Side-chain replacements in a nanobody against a Parahaliea TNase-like protein

The target was a TNase-like domain-containing protein from Parahaliea. Its site spread across strands, loops and a helical stretch, with acidic and basic side chains close together. All structures and binding effects described here came from computation, and none was measured.

Target sequence: MNRQRMLLAGALGLLAACASSPDVSVPEPPKVLQVGVSRVVEGDTLQVVDSEGRPHTVRLRGVDAPEPDQPFGEGARRCLEELVGGRSVRLSADMRPREHLLVSEVYLDTAPVSKLLIQRGCAWWDQQTAPYDMELGRIEQGARNARRGLWVDRNPVPPREWRAGSGRP

Starting nanobody: EVQLLESGGGLVQPGGSLRLSCAASGRTGRIYLMAWFRQAPGKERELVSEISRGGSTNYADSVKGRFTISRDNSKNTLYLQMNSLKPEDTAVYYCNALRRSSSGDNEYWGQGTLVTVSS

Co-folded model of the target and the binder:
Amino acid sequence: MNRQRMLLAGALGLLAACASSPDVSVPEPPKVLQVGVSRVVEGDTLQVVDSEGRPHTVRLRGVDAPEPDQPFGEGARRCLEELVGGRSVRLSADMRPREHLLVSEVYLDTAPVSKLLIQRGCAWWDQQTAPYDMELGRIEQGARNARRGLWVDRNPVPPREWRAGSGRP
Amino acid sequence: EVQLLESGGGLVQPGGSLRLSCAASGRTGRIYLMAWFRQAPGKERELVSEISRGGSTNYADSVKGRFTISRDNSKNTLYLQMNSLKPEDTAVYYCNALRRSSSGDNEYWGQGTLVTVSS
């Protein structure tokens, strides 16, 4: 995988033109870790191994999945498993590669896994880690309207409230 | 805050067994993952085993079949049963816990317990 990951040479004067003013106009691709998914721990939590063999636990930024003891908790875990289990993914550049716990965007190819999860009704938009991502909010509303996944429950308890003890038996 | 206290380390002959314990105290609700790591002299810390709140486990290849991780939720205690110990298992073993609260995710480490496997 040694290649032009760091495709600097984007010398494309042409359309690559696109490549000519990179940092400012395109937020992707950031500097990233390419990692292998070794386990899906919960619907928003992965165990991964980086190219140096170091394990990390990754909390997906922008989403909050039902807790394991919450309705749809195992459904959420399987949903993430179906998307990324056993595959390689990319983590965004705002991570600290030597830390075991990382809160990061996760990409399957170019697709943010957070969007895929919310679209499938497998997780809520987490406004604490992505407060201004209105696209996640819009995607969530679509999943609600279609009653996908966790949204078959008309009054699901948000995981944040579940963790705080609100709405739990 | 969460405090983690390991115990059960010691000196054991090759082929022997030990059982490590890690008692968690403090704000232990919402711990969603617990793990054992180990660090041998001069080496980087490595994952030995982990267990999720739902009971799913993972093991490093070097310990599969010999080590068993478990937790007792009523006692907030993590265990590592180590069988068929080898000199290469000599290390300081650390308990690790990941907790999610309303304010975010936190990682906690114990002080470690030494395991020495020697003739």
């Amino acid at each position: 995988m040694n290649r032009q990951r760091m495709l600097l040479a984007g010398a494309l004067g042409l359309l690559a033109a696109c490549a000519s003013s990179p940092d400012v106009s395109v937020p992707e691709p950031p500097k990233v870790l390419q990692v292998g998914v070794s386990r899906v721990v919960e619907g928003d939590t992965l165990q991964v191994v980086d190219s140096e063999g170091r394990p990390h636990t990754v909390r997906l930024r922008g989403v909050d999945a039902p807790e394991p003891d919450q309705p749809f908790g195992e459904g959420a875990r399987r949903c993430l498993e179906e998307l990324v289990g056993g595959r390689s993914v990319r983590l965004s550049a705002d991570m600290r590669p030597r830390e075991h716990l990382l809160v990061s965007e996760v990409y399957l190819d170019t697709a943010p896994v957070s969007k895929l999860l919310i679209q499938r009704g497998c997780a809520w938009w987490d406004q604490q880690t992505a407060p201004y991502d209105m696209e996640l909010g819009r995607i969530e509303q679509g999943a609600r309207n279609a009653r996908r996944g966790l949204w078959v429950d008309r009054n699901p308890v948000p995981p944040r409230e579940w963790r705080a003890g609100s709405g739990r038996p | 805050e969460v405090q983690l206290l390991e115990s059960g380390g010691g000196l054991v002959q090759p082929g022997g067994s030990l059982r490590l314990s890690c008692a968690a105290s403090g704000r232990t609700g919402r711990i969603y993952l617990m793990a054992w790591f180990r660090q041998a002299p001069g080496k980087e810390r490595e994952l030995v085993s982990e267990i999720s709140r739902g009971g799913s486990t993972n093991y490093a290849d070097s310990v599969k079949g010999r080590f068993t991780i478990s937790r007792d939720n009523s006692k907030n205690t993590l265990y590592l049963q180590m069988n068929s110990l080898k000199p290469e298992d000599t290390a300081v073993y650390y308990c690790n816990a990941l907790r999610r609260s309303s304010s975010g995710d936190n990682e906690y480490w114990g002080q470690g317990t030494l395991v020495t496997v020697s003739s």

Numbering ran sequentially along each chain, without an antibody scheme. At the start, the binder's CDR3 met a charged patch formed by target Asp44, Arg59, Asp64 and Arg163. CDR2 lay near target Arg39 and Gln47, while CDR1 and framework residues added contacts around target Pro55, Thr57 and His100. Each mutant was made from the best design so far, the incumbent, and compared with it.

Changing binder arginine 100 to isoleucine in CDR3 gave a predicted loss. Arg100 had formed salt bridges with target Asp44 and Asp64 and rested against target Arg59 and Arg163 despite their like charge. Isoleucine offered the aspartates no charge, which may explain why the mutant had no reliable pose.

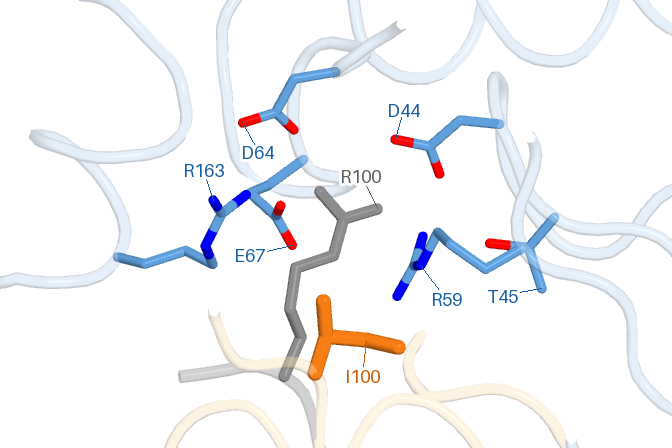
Binder arginine 100 (gray) to isoleucine (orange), overlaid on the earlier pose, with target residues including Asp44, Arg59 and Asp64 in blue. In every panel, a dashed line is a polar contact in that particular model; some don't hold up in repeat predictions, and the text doesn't count them.

Serine 52 to arginine, in the binder's CDR2, was also a predicted loss. The serine had only grazed target Val41, and the mutant could not be placed with confidence. A long cation may have been hard to accommodate near target Arg39.

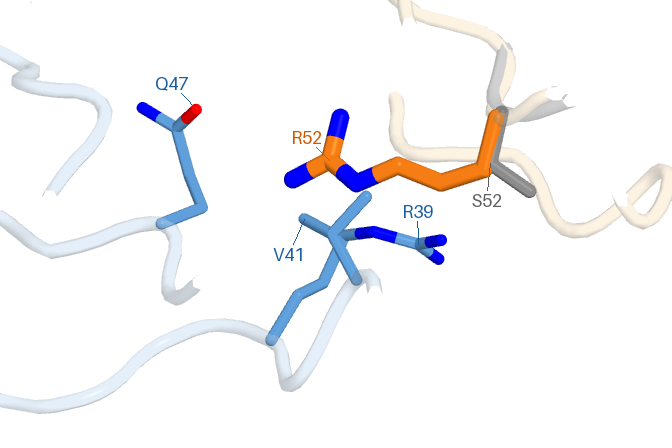
Binder serine 52 to arginine on the earlier pose, beside target Arg39, Val41 and Gln47.

A predicted loss followed the CDR1 replacement of tyrosine 32 to glutamate. The tyrosine had lain against target Arg59. Although glutamate could in principle pair with that arginine, no dependable complex emerged, suggesting that the broad aromatic side chain suited it better.

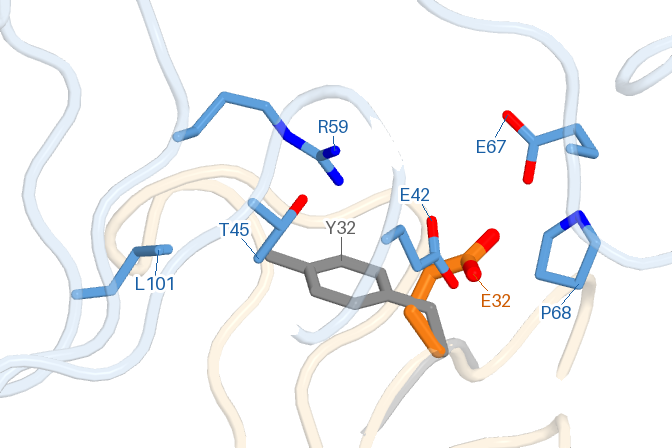
Binder tyrosine 32 to glutamate on the earlier pose, near target Glu42, Arg59 and Glu67.

The CDR3 replacement of aspartate 105 to tyrosine brought a predicted loss. Asp105 had sat against target Arg59 and formed a salt bridge with it. The mutant's placement was uncertain, perhaps because a bulky neutral ring could not stand in for that charge pair.

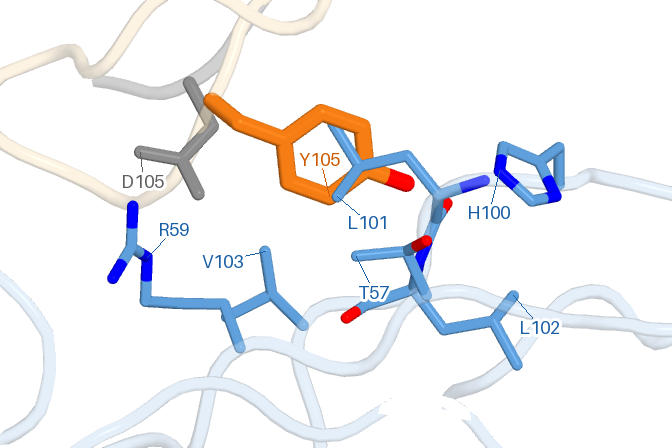
Binder aspartate 105 to tyrosine on the earlier pose, among target Arg59, His100 and Leu101.

Binder aspartate 105 to proline likewise came out as a predicted loss. It removed the carboxylate facing target Arg59 and left the pose unresolved. Proline's restricted backbone could also have disturbed the loop.

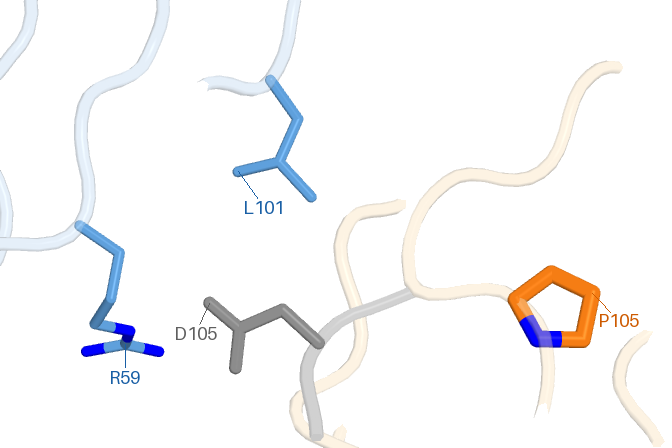
Binder aspartate 105 to proline on the earlier pose, with target Arg59 and Leu101.

With binder arginine 100 to leucine, the result was a predicted loss. Leucine branches farther from the backbone than isoleucine, yet it too yielded no trustworthy pose. The likelier problem was putting hydrocarbon where target Asp44 and Asp64 had enjoyed a charged partner.

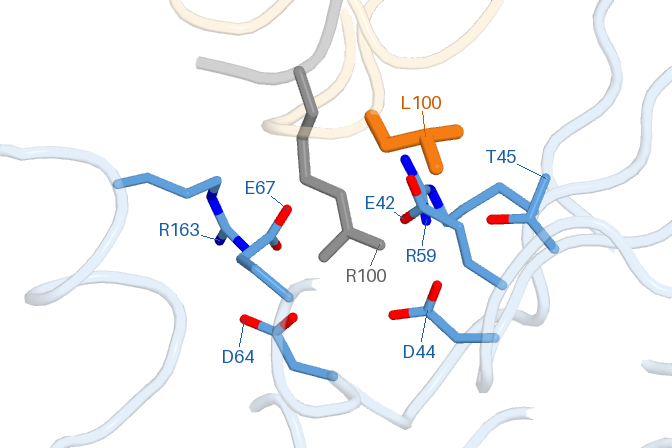
Binder arginine 100 to leucine on the earlier pose, near target Asp44, Arg59, Asp64 and Arg163.

Asparagine 58 to valine, in CDR2, left predicted binding about unchanged. Asn58 had brushed target Arg39 and Gln47. Valine settled against Arg39, but binder Glu50 lost its packing with target Gln47, so the effects may have cancelled. The replacement was not kept.

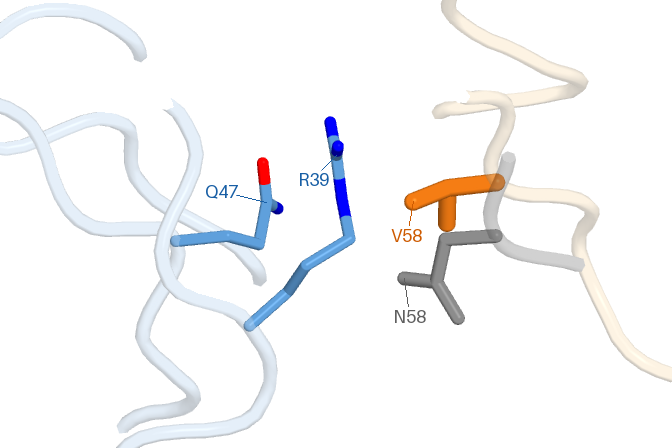
Binder asparagine 58 to valine, with target Arg39 and Gln47.

Binder arginine 100 to tyrosine produced a predicted loss. A ring might have stacked against target Arg59 or Arg163, but it could not reproduce the salt bridges to target Asp44 and Asp64. No convincing arrangement was found.

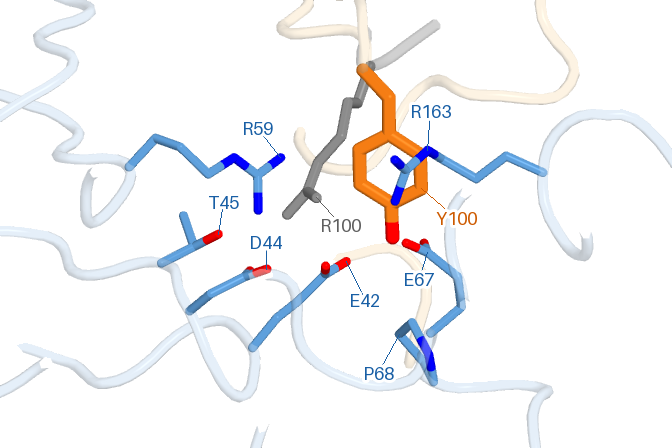
Binder arginine 100 to tyrosine on the earlier pose, near target Asp44, Arg59 and Arg163.

Reversing a binder charge, aspartate 105 to lysine, led to a predicted loss. The acidic partner of target Arg59 became a cation likely to repel it, and the pose was left in doubt. Like tyrosine and proline, lysine lacked the carboxylate, the simplest explanation for all of these results.

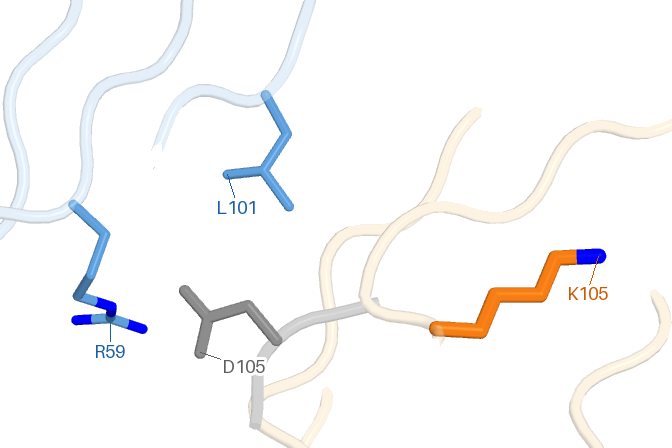
Binder aspartate 105 to lysine on the earlier pose, beside target Arg59 and Leu101.

The mutant carrying arginine 100 to asparagine showed a predicted loss. Its binding geometry could not be established. Asparagine was polar, but probably lacked the reach and charge with which arginine had engaged target Asp44 and Asp64.

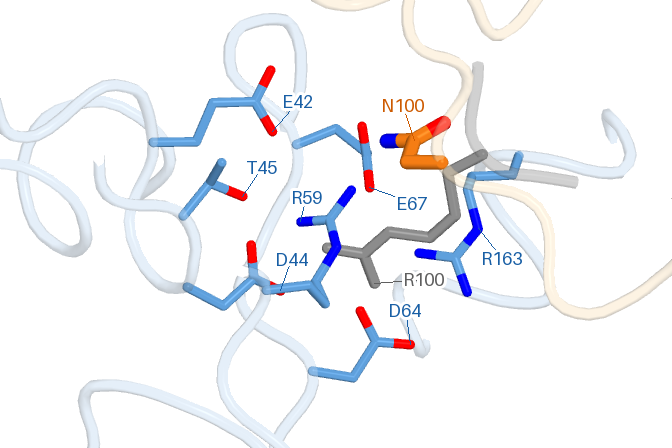
Binder arginine 100 to asparagine on the earlier pose, near target Asp44, Asp64 and Glu67.

For binder serine 52 to lysine, the outcome was a predicted loss. The light touch on target Val41 gave way to an undetermined pose. Since serine had contributed little contact, both lysine and arginine probably suffered from the bulk or positive charge they added.

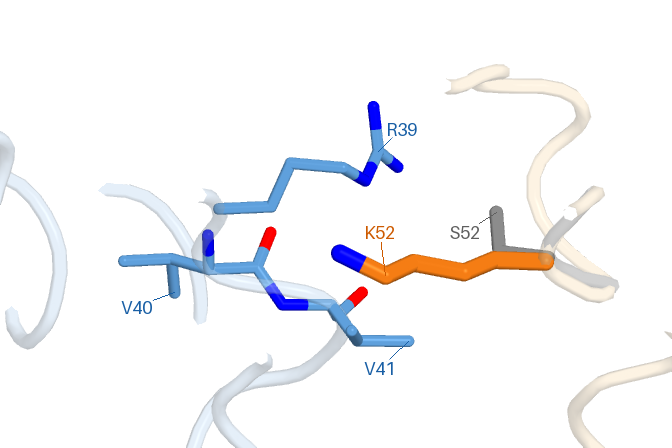
Binder serine 52 to lysine on the earlier pose, beside target Arg39, Val40 and Val41.

Arginine 53 to histidine, in CDR2, made no appreciable difference to predicted binding. Arg53 had formed salt bridges with target Glu42 and Glu67, whereas histidine held no lasting contact. A modelled salt bridge was therefore not necessarily an important one. The starting design remained the incumbent.

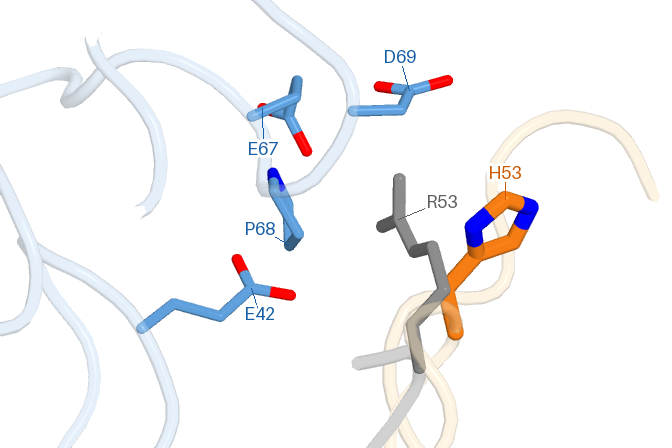
Binder arginine 53 to histidine, with target Glu42, Glu67, Pro68 and Asp69.

Taking binder arginine 100 to glutamine resulted in a predicted loss. Glutamine was longer than asparagine but still gave no secure pose. Hydrogen-bonding capacity alone apparently could not replace arginine's pairing with target Asp44 and Asp64.

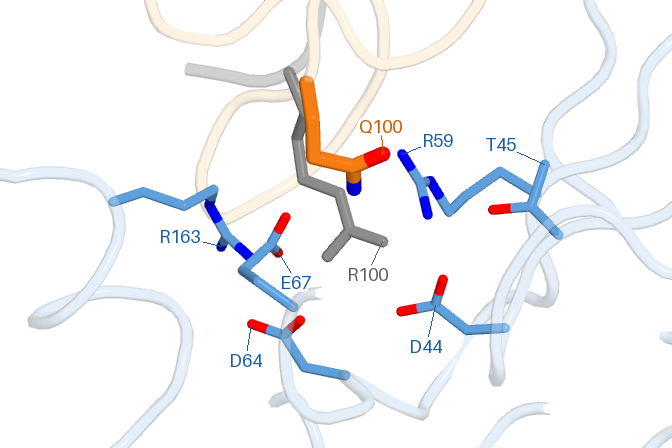
Binder arginine 100 to glutamine on the earlier pose, near target Asp44, Arg59 and Asp64.

Glutamate 107 to phenylalanine, in CDR3, registered a predicted loss. The glutamate had made only glancing contact with target His100 and Leu101, and the mutant had no well-defined placement. Those contacts explained little, though a large nonpolar ring may have fitted poorly beside this largely polar target loop.

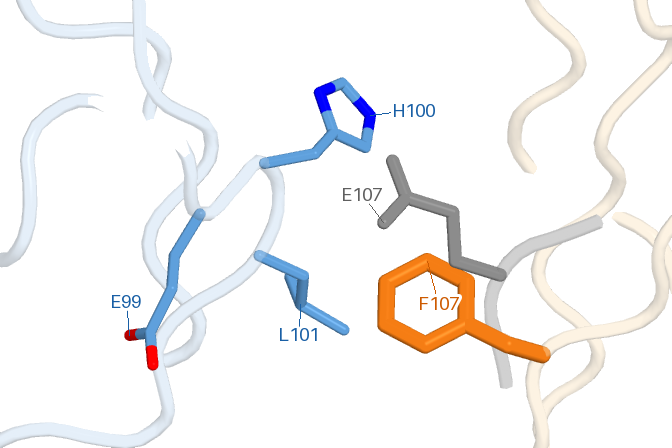
Binder glutamate 107 to phenylalanine, with target Glu99, His100 and Leu101.

Binder glutamate 107 to asparagine gave a large predicted gain. Where glutamate had skimmed target His100 and Leu101, asparagine skimmed only His100, but the whole pose shifted. Binder Leu33 now packed against target His100, binder Glu50 hydrogen-bonded to target Thr57, and binder Ser56 met target Arg39. The shift cost the salt bridge from binder Arg53 to target Glu67, the backbone hydrogen bond from binder Thr57 to target Arg39, and the packing of binder Leu98 on target Thr57.

Removing a negative charge near target Glu99 may have helped. Phenylalanine had removed it too, however, so asparagine's small size or polarity probably mattered as well. This mutant became the incumbent, and Asn107 was carried forward.

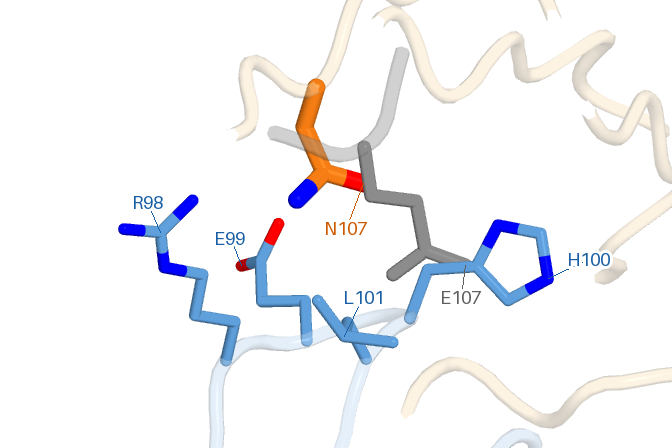
Binder glutamate 107 to asparagine, with target Arg98, Glu99, His100 and Leu101.

On that background, glutamate 50 to tyrosine in CDR2 caused a large predicted loss. Glu50 had rested against target Gln47 and hydrogen-bonded to target Thr57 and His100. The mutant could not be positioned reliably, plausibly because the larger ring could not reproduce the carboxylate's bonding geometry.

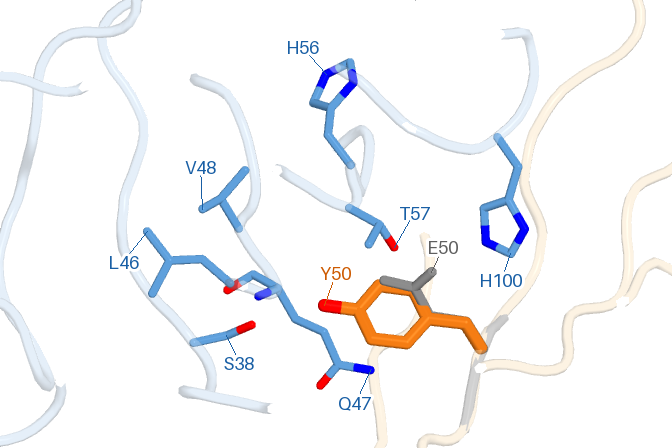
Binder glutamate 50 to tyrosine on the earlier pose, among target Gln47, Thr57 and His100.

A large predicted loss also came from asparagine 106 to tyrosine in CDR3. Asn106 had made no persistent contact with the target and the mutant lacked a credible pose, so contacts did not explain the result. An effect on the loop's shape was one possibility.

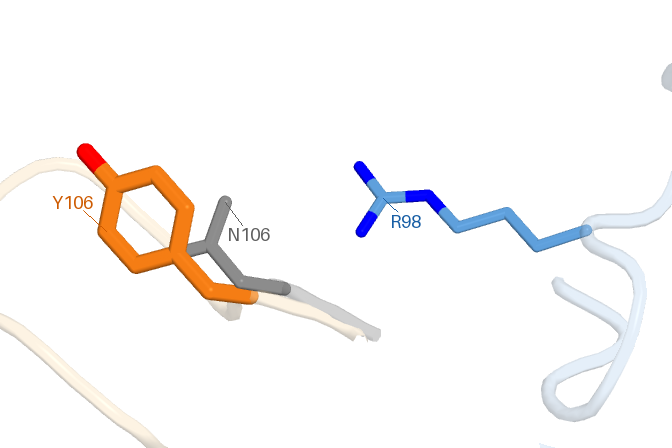
Binder asparagine 106 to tyrosine on the earlier pose, near target Arg98.

Tyrosine 59 to isoleucine, in the binder's CDR2, yielded a predicted gain. Old and new side chains alike only brushed target Gly53 and Pro55. Elsewhere, binder Ser56 gained a hydrogen bond to target Gln47, while binder Leu33 lost its packing against target His100. The benefit may have been indirect, with the smaller side chain letting CDR2 settle differently. The replacement was kept.

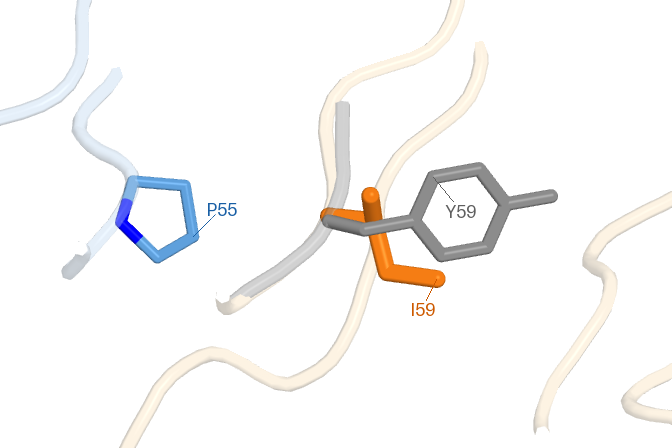
Binder tyrosine 59 to isoleucine beside target Pro55, with the old binder laid onto the new pose.

The best design overall combined glutamate 107 to asparagine with tyrosine 59 to isoleucine. It showed a large predicted gain over the start, and its interface was modelled with confidence.

Final nanobody: EVQLLESGGGLVQPGGSLRLSCAASGRTGRIYLMAWFRQAPGKERELVSEISRGGSTNIADSVKGRFTISRDNSKNTLYLQMNSLKPEDTAVYYCNALRRSSSGDNNYWGQGTLVTVSS

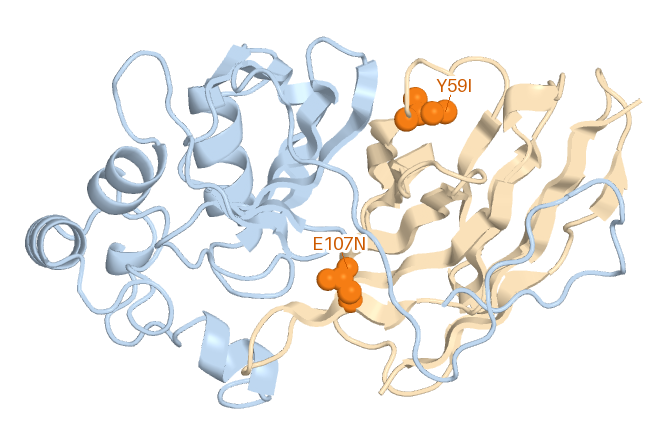
The whole final complex, with the target pale blue, the binder pale orange and the side chains that differ from the start as orange spheres.

Taken together, the predictions favored complementary charges at the target's mixed patch. Binder Arg100 paired with target Asp44, Asp64 and Glu67 in the final model, and every aliphatic, aromatic or amide replacement tried there was a predicted loss. Target Arg59 was best served by binder Asp105, which supplied a salt bridge, and binder Tyr32, which ended up hydrogen-bonded to it. Binder Glu50 supplied another polar anchor, bonding to target Gln47, Thr57 and His100.

Around those anchors, the predictions favored a small neutral amide at binder position 107. In the final model it hydrogen-bonded to the backbone of target Arg98 and His100 and lay against target Glu99. Isoleucine was preferred to tyrosine at binder position 59. Nonpolar packing came from binder Leu33 on target Thr57, binder Leu47 on target Pro55, and binder Phe37 and Leu98 on target His100, although no mutant tested those positions.

The binder tolerated histidine at 53 and valine at 58 without predicted benefit. The predictions disfavored long cations at 52, an acid at 32, removal of the native charge at 100 or 105, and the aromatic rings tried at 50, 106 and 107. They favored a binder that kept its charged anchors and carried compact side chains at the lightly touching positions nearby.